YycF, also called WalR, is the response regulator of a bacterial two-component system.

Target sequence: MNSNDRPAGSAPQPGPEASGKRRILVVDDNADNAKTLGMLLKLTGNEPHTAFDAEEAMRLAESLRPRVVLLDIGLPRISGHEVCRWIRAQEWSEGMVLIALTGWSQEEDRQRSAEAGFDAHMVKPIQHQELTRVLNELAPIGG

Starting binder, a 74-residue minibinder: DREVERIARAFEEFEAKNGDNPMFQVFLRLFRILLSEFRRARGRPRRQREVRRLLRSLNQQFEVFKQAEREAAQ

Predicted structure:
Amino acid sequence: MNSNDRPAGSAPQPGPEASGKRRILVVDDNADNAKTLGMLLKLTGNEPHTAFDAEEAMRLAESLRPRVVLLDIGLPRISGHEVCRWIRAQEWSEGMVLIALTGWSQEEDRQRSAEAGFDAHMVKPIQHQELTRVLNELAPIGG
Amino acid sequence: DREVERIARAFEEFEAKNGDNPMFQVFLRLFRILLSEFRRARGRPRRQREVRRLLRSLNQQFEVFKQAEREAAQ
């Protein structure tokens, strides 16, 4: 960061409300789908980041501390449910919004997602108007 | 590139008919961005292949979105 002289006096408190943008981590093992969803999120006023597997998702959730994680349940080897449980076991995840992305809208999937600690679930392919509504409800931009 | 040309033609036809509809604006903006990026990537074949894959993914998502909106309007 090349800004030693920019902050005047005490450093301003950084936060999602001050930036006006939600930091969102998108996790999908299909990299093209993760990237296009990230681009859609950027166009709608968010700060997207992507992860393409469970290990990367857990590492980035810890380092980035996103307000929202959009997490594909169908990850290979380590399911999104397991990733969600791991994140929820961390003290730094308090207040983090975890949204499950599924390929099927069966009641069993919604119940398993809730038991794992997800705040909501959405059926792929994600419709951007519905995503915006859910984000505004669960992770409102400050104001 | 035959796949990108097909996507571009379909996008242009859809935009001409539906370009003022707010429901489609985010998708239309993203198609325009990616098609422009494909043209700018001339001479960079790795980048062109990547943008082609993104265009394919977006086109697949858009087709599902359009079908869902048609069914909701019935």

The site comprised a helical stretch of the target, D32 to L43, and a loop and helix start around P125 to H128. The binder's second helix laid L30, I33 and L34 against the target's hydrophobic M39, L40 and L43 patch. On its third helix, E50 and R53 formed salt bridges with target K35 and D32, while V64 and F65 reached target P125 and Q127. Every structure and every gain or loss described here was computed, not measured.

## Variant 1: L58N

L58N was predicted to weaken binding. The leucine, on the third helix, had only grazed target T36, yet with asparagine the complex could not be placed reliably. So light a contact hardly explains this; the leucine may also have supported the binder's own helix packing.

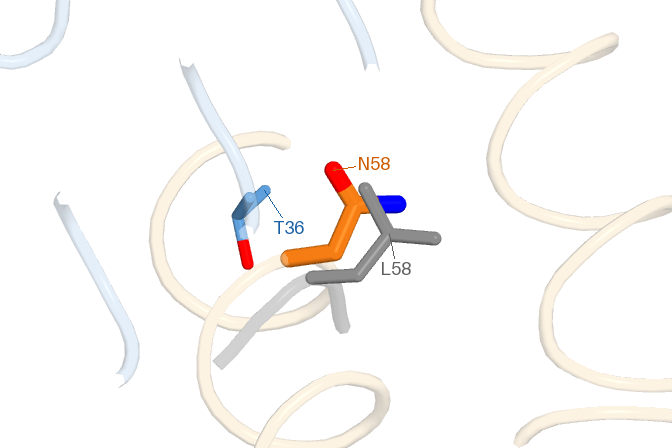
Binder change L58N beside target T36, with the old side chain gray, the new one orange and the target's residues blue. The close-ups each come from a single predicted structure, whose polar contacts are dashed; a bond that most other predictions lack is treated as absent in the text.

## Variant 2: Q60W and F65H

Together, Q60W and F65H were predicted to make binding much tighter. Neither glutamine nor tryptophan at 60 held a steady target contact. F65 had rested on target Q127, whereas the more polar H65 brushed H128 and Q129. Elsewhere, binder V26 and L58 gained packing on target L40, and binder M23 on Q129, while binder L34 left M39. The binder seemed to have reseated, though the credit could not be divided between the changes. This became the running best.

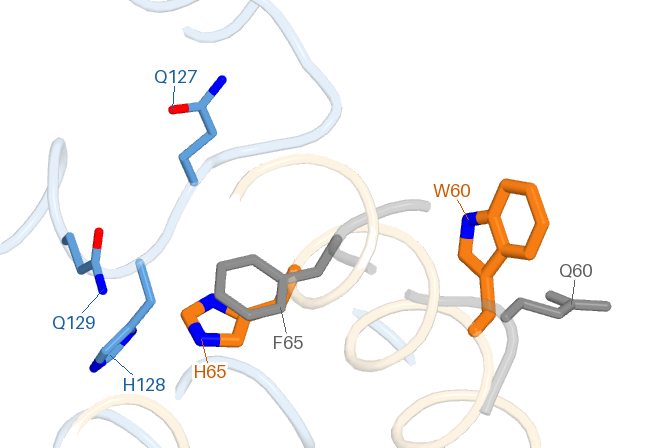
Binder changes F65H and Q60W, with target Q127, H128 and Q129.

## Variant 3: R53T and V64M

The pair R53T and V64M was predicted to impair binding severely. Binder R53 had lain against target D32 and formed a salt bridge with it, and V64 had packed on target P125; the variant had no dependable pose. A short, neutral threonine cannot replace that charge pair, but the longer methionine may have contributed too.

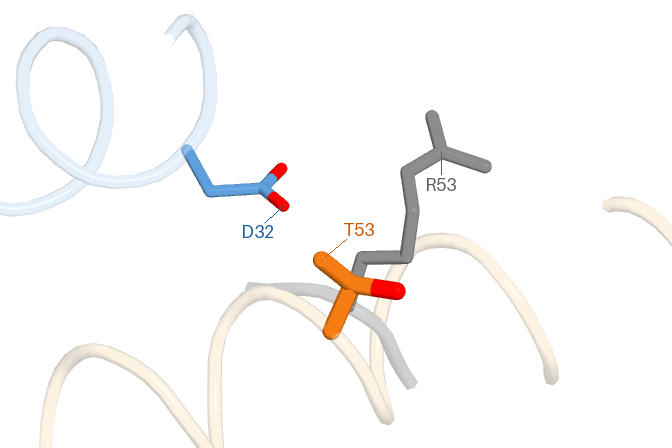
Binder change R53T beside target D32.

## Variant 4: V26I and L58T

With V26I and L58T, the binder was predicted to bind far more weakly. On the second helix, I26 kept valine's contacts with target L40, L43 and T44 and added H128. T58, however, gave up leucine's packing on L40 and only skimmed T36, and binder S57 lost a hydrogen bond to the target's D32 backbone. The small, polar threonine looked the likelier cause, although it was not tested alone.

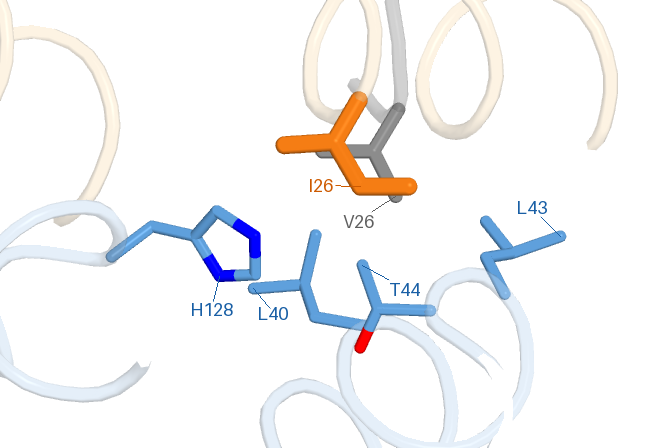
Binder change V26I among target L40, L43, T44 and H128.

## Variant 5: V64F

V64F was predicted to impair binding. Phenylalanine packed on target P125 as valine had. Further along the third helix, H65 gained contact with target Q127, but A68 lost it and E69 lost a hydrogen bond to target Q129. The bulky ring may have displaced this end of the helix.

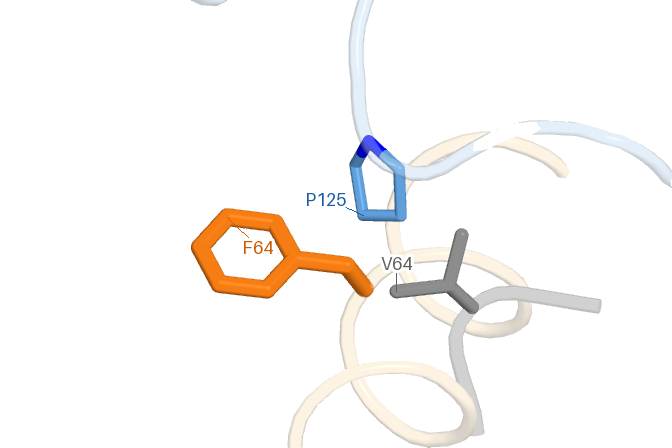
Binder change V64F against target P125.

## Variant 6: V64G

The V64G variant was predicted to bind more tightly. Glycine made only glancing contact with target P125, and binder E69 again lost its bond to Q129, but binder H65 now packed on target H128 and hydrogen-bonded to its backbone. Glycine usually costs helix stability; here, removing the side chain perhaps let the helix settle closer to the target's loop. V64G joined the running best.

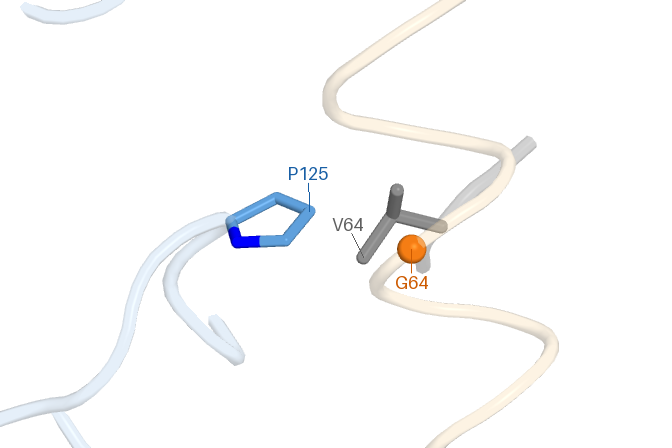
Binder change V64G next to target P125.

## Variant 7: L54I

Binding was predicted to be much weaker with L54I. The third-helix leucine had packed against target D32, K35 and T36, and isoleucine yielded no reliable complex. The two are equally large and similarly hydrophobic, which suggested that shape mattered: isoleucine branches next to the backbone and suits a helix less well.

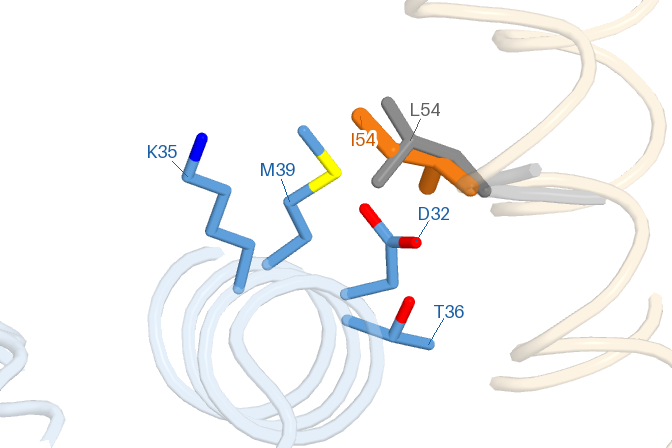
Binder change L54I with target D32, K35, T36 and M39.

## Variant 8: M23K and L58K

M23K with L58K was predicted to impair binding greatly. Binder M23, on the second helix, had packed on target Q129, and L58 on target L40; with both lysines, the binder's position became uncertain. Burying a charge against L40 would be costly, though the share of each change was unresolved.

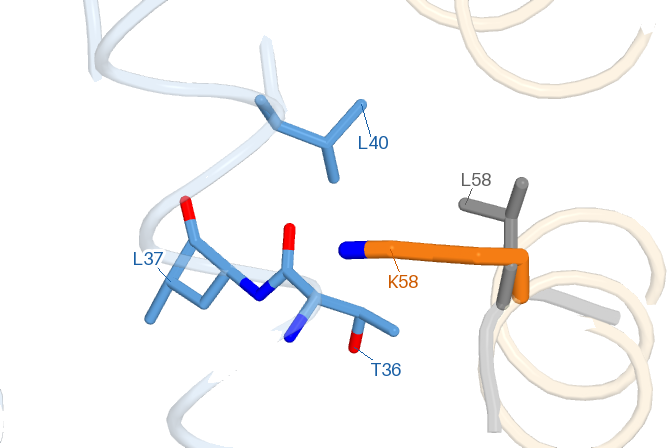
Binder change L58K, laid onto the earlier design's pose, with target T36, L37 and L40.

## Variant 9: R2P

R2P was predicted to bind much more weakly. R2, at the start of the first helix, had no steady target contact, yet the variant gave no trustworthy pose. The contacts did not explain this, and any effect was presumably indirect.

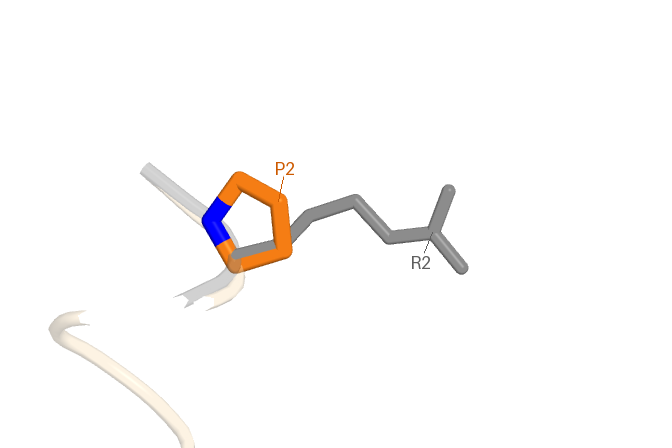
Binder change R2P, laid onto the earlier design's pose, with no target residue close enough to draw.

## Variant 10: P22Y and L30I

Combining P22Y and L30I was predicted to impair binding. On the second helix, Y22 brushed target L43 and T44 where proline had made no steady contact, and I30 kept leucine's partners, M39, L40 and L43. Binder M23 and S57 gained packing, but V26 and L58 came off target L40, and H65 lost its bond to the H128 backbone. Either change could have shifted the fit around L40.

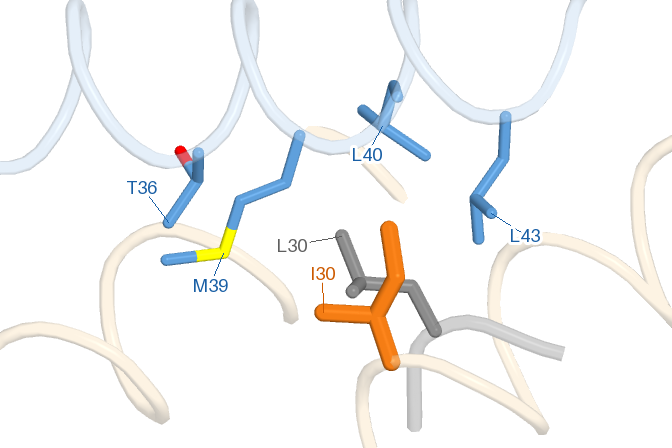
Binder change L30I with target T36, M39, L40 and L43.

## Variant 11: E69R

Weaker binding was predicted for E69R. The glutamate, late in the third helix, had hydrogen-bonded to target Q127, whereas arginine found no lasting partner. A carboxylate can accept a hydrogen bond from glutamine's amide, and the longer, positive side chain apparently offered no substitute.

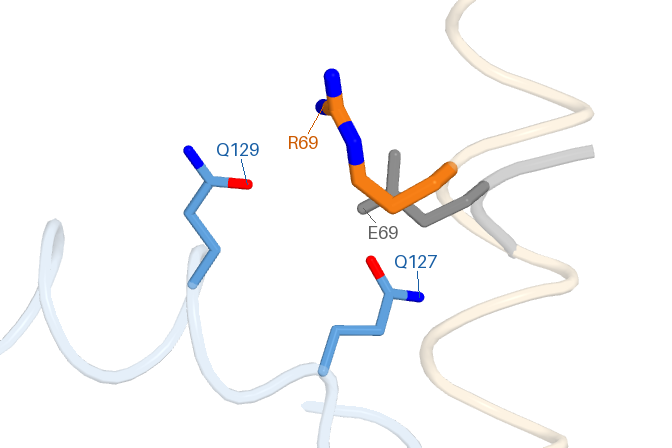
Binder change E69R near target Q127 and Q129.

## Variant 12: L58P

L58P was predicted to weaken binding sharply. Leucine had packed on target L40, and the proline variant had no well-defined pose. Besides removing that hydrophobic reach, a mid-helix proline breaks backbone hydrogen bonding and probably distorted the third helix.

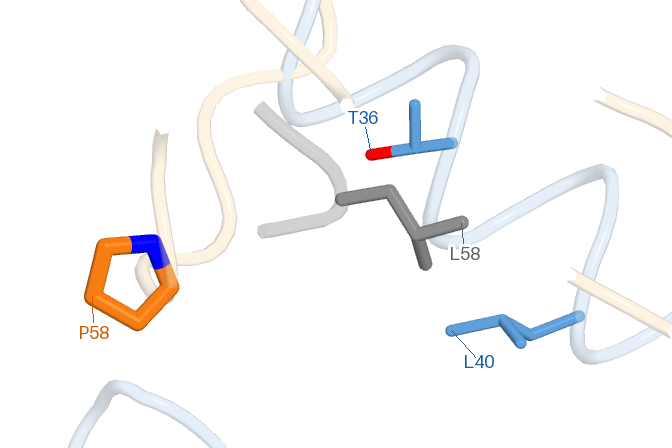
Binder change L58P, laid onto the earlier design's pose, with target T36 and L40.

## Variant 13: W60Q

Restoring the original glutamine, W60Q, was predicted to make binding far weaker. In the running best, W60 had by now come to pack on target N33 and P125; without it, the complex could not be modelled with confidence. The broad indole ring plausibly bridged the target's helix and loop as glutamine could not. This showed that the prediction depended on tryptophan, at least in the design carrying G64.

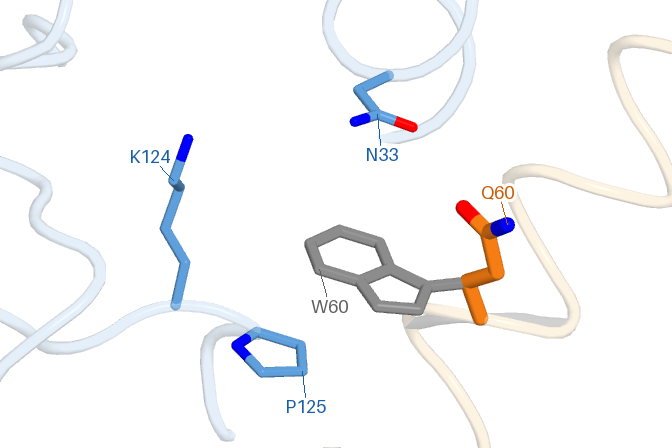
Binder change W60Q, laid onto the earlier design's pose, with target N33, K124 and P125.

## Variant 14: L54Y and L58N

The variant carrying L54Y and L58N was predicted to bind far more weakly. Binder L54 had lain on target D32, K35 and T36, and L58 on L40; no convincing pose remained. Tyrosine may have been too large for its slot, but L58N alone had already impaired predicted binding in the starting design.

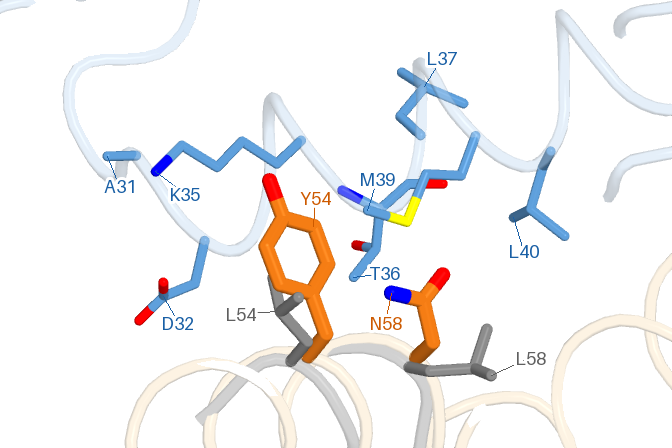
Binder changes L54Y and L58N, laid onto the earlier design's pose, with target A31, D32, K35, T36, L37, M39 and L40.

## Variant 15: L30F

L30F was predicted to impair binding substantially. Phenylalanine kept leucine's contacts with target M39, L40 and L43 and added T36, which binder S57 also now packed against. Meanwhile binder H65 lost both its packing and its hydrogen bond at target H128. The larger ring may have tilted the binder, gaining local contact at the expense of the overall fit.

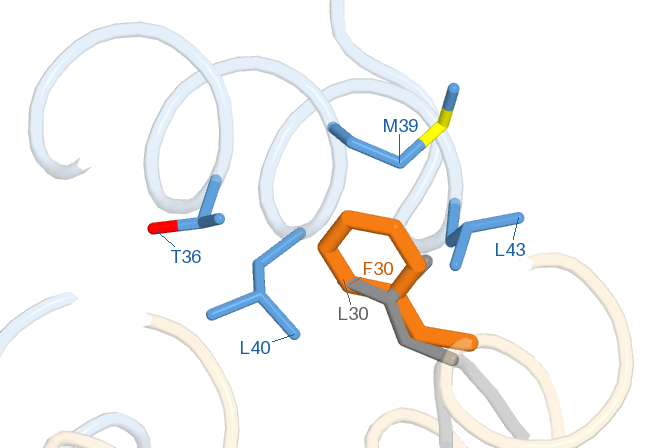
Binder change L30F against target T36, M39, L40 and L43.

## Variant 16: L30T and L58V

Much weaker binding was predicted for L30T with L58V. Both binder leucines had packed on target L40, with L30 also covering M39 and L43, and the variant could not be positioned reliably. The shorter, beta-branched replacements probably left this patch poorly covered, though their effects were not separated.

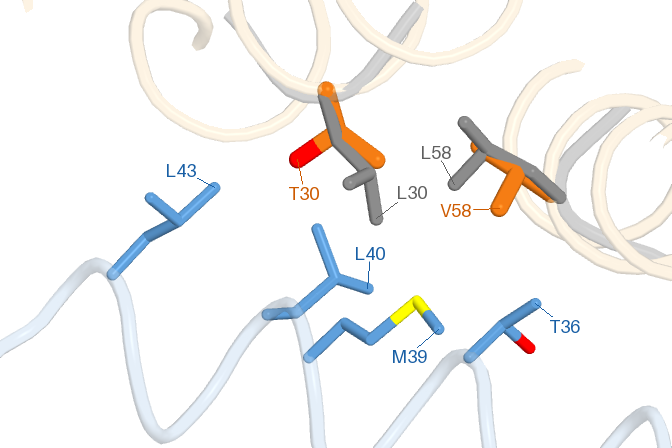
Binder changes L30T and L58V, laid onto the earlier design's pose, with target T36, M39, L40 and L43.

## Variant 17: R29A

The R29A variant was predicted to bind more weakly. On the second helix, arginine had packed on target L43, which alanine scarcely reached, and binder H65 again lost its hold on target H128. Arginine's long aliphatic stem likely covered the edge of the hydrophobic patch while leaving its charge in water.

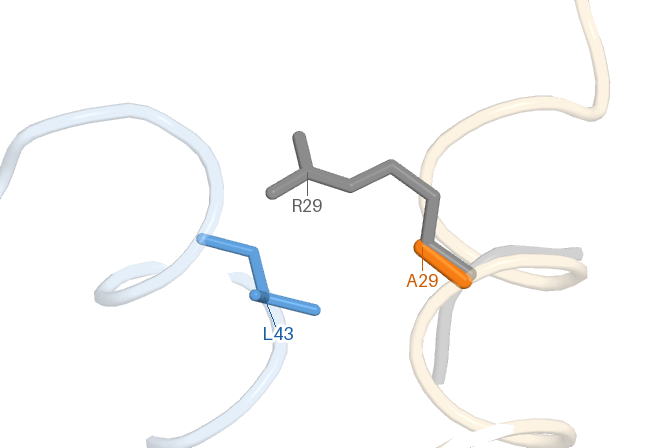
Binder change R29A beside target L43.

## Variant 18: N21D

N21D was predicted to improve binding greatly. In the loop before the second helix, asparagine had made no steady target contact, and aspartate only brushed target Q129. Binder M23 gained packing on target H128, S57 on T36 and Q61 on L40, while V26 left L40 and H65 left H128. Aspartate often caps the start of a helix and may have steadied this one, although its own contact hardly explained so large a gain. This became the running best.

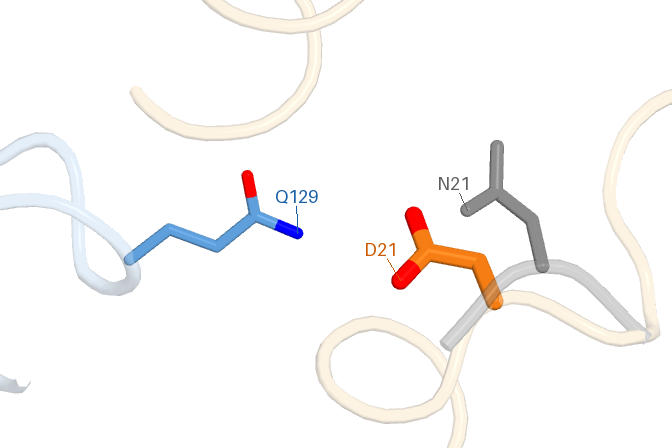
Binder change N21D near target Q129.

## The final design

The best design overall carried N21D, Q60W, V64G and F65H. It had a confidently modelled interface and was predicted to bind far more tightly than the start.

Final sequence: DREVERIARAFEEFEAKNGDDPMFQVFLRLFRILLSEFRRARGRPRRQREVRRLLRSLNWQFEGHKQAEREAAQ

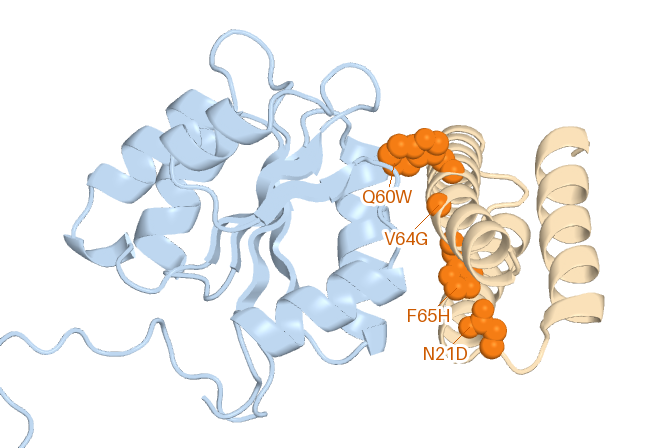
The final complex, with the target pale blue, the binder pale orange and the side chains that differ from the start as orange spheres.

## What the target wants

The predictions favored hydrophobic cover for target M39, L40 and L43: leucines at binder positions 30 and 58, flanked by V26, F27 and the long stem of R29. Along target D32 to T36, they favored leucine at 54, set among salt bridges from E50 and R53 and hydrogen bonds from S57 and Q61, although those polar residues were never changed individually.

Toward the target's loop, the favored arrangement was tryptophan at 60, spanning N33, K124 and P125, with glycine at 64. Beyond it, binder M23 and F27 packed on target H128, and A68 and E71 met Q127. Aspartate was preferred to asparagine at 21, and glutamate to arginine at 69, though neither held a firm target contact in the final model.

The predictions disfavored aromatic bulk at 30 or 64, isoleucine at 54, polar residues or proline at 58, and proline at 2. Extra contact at a changed position did not by itself bring tighter predicted binding; the fit of the whole interface appeared to matter more.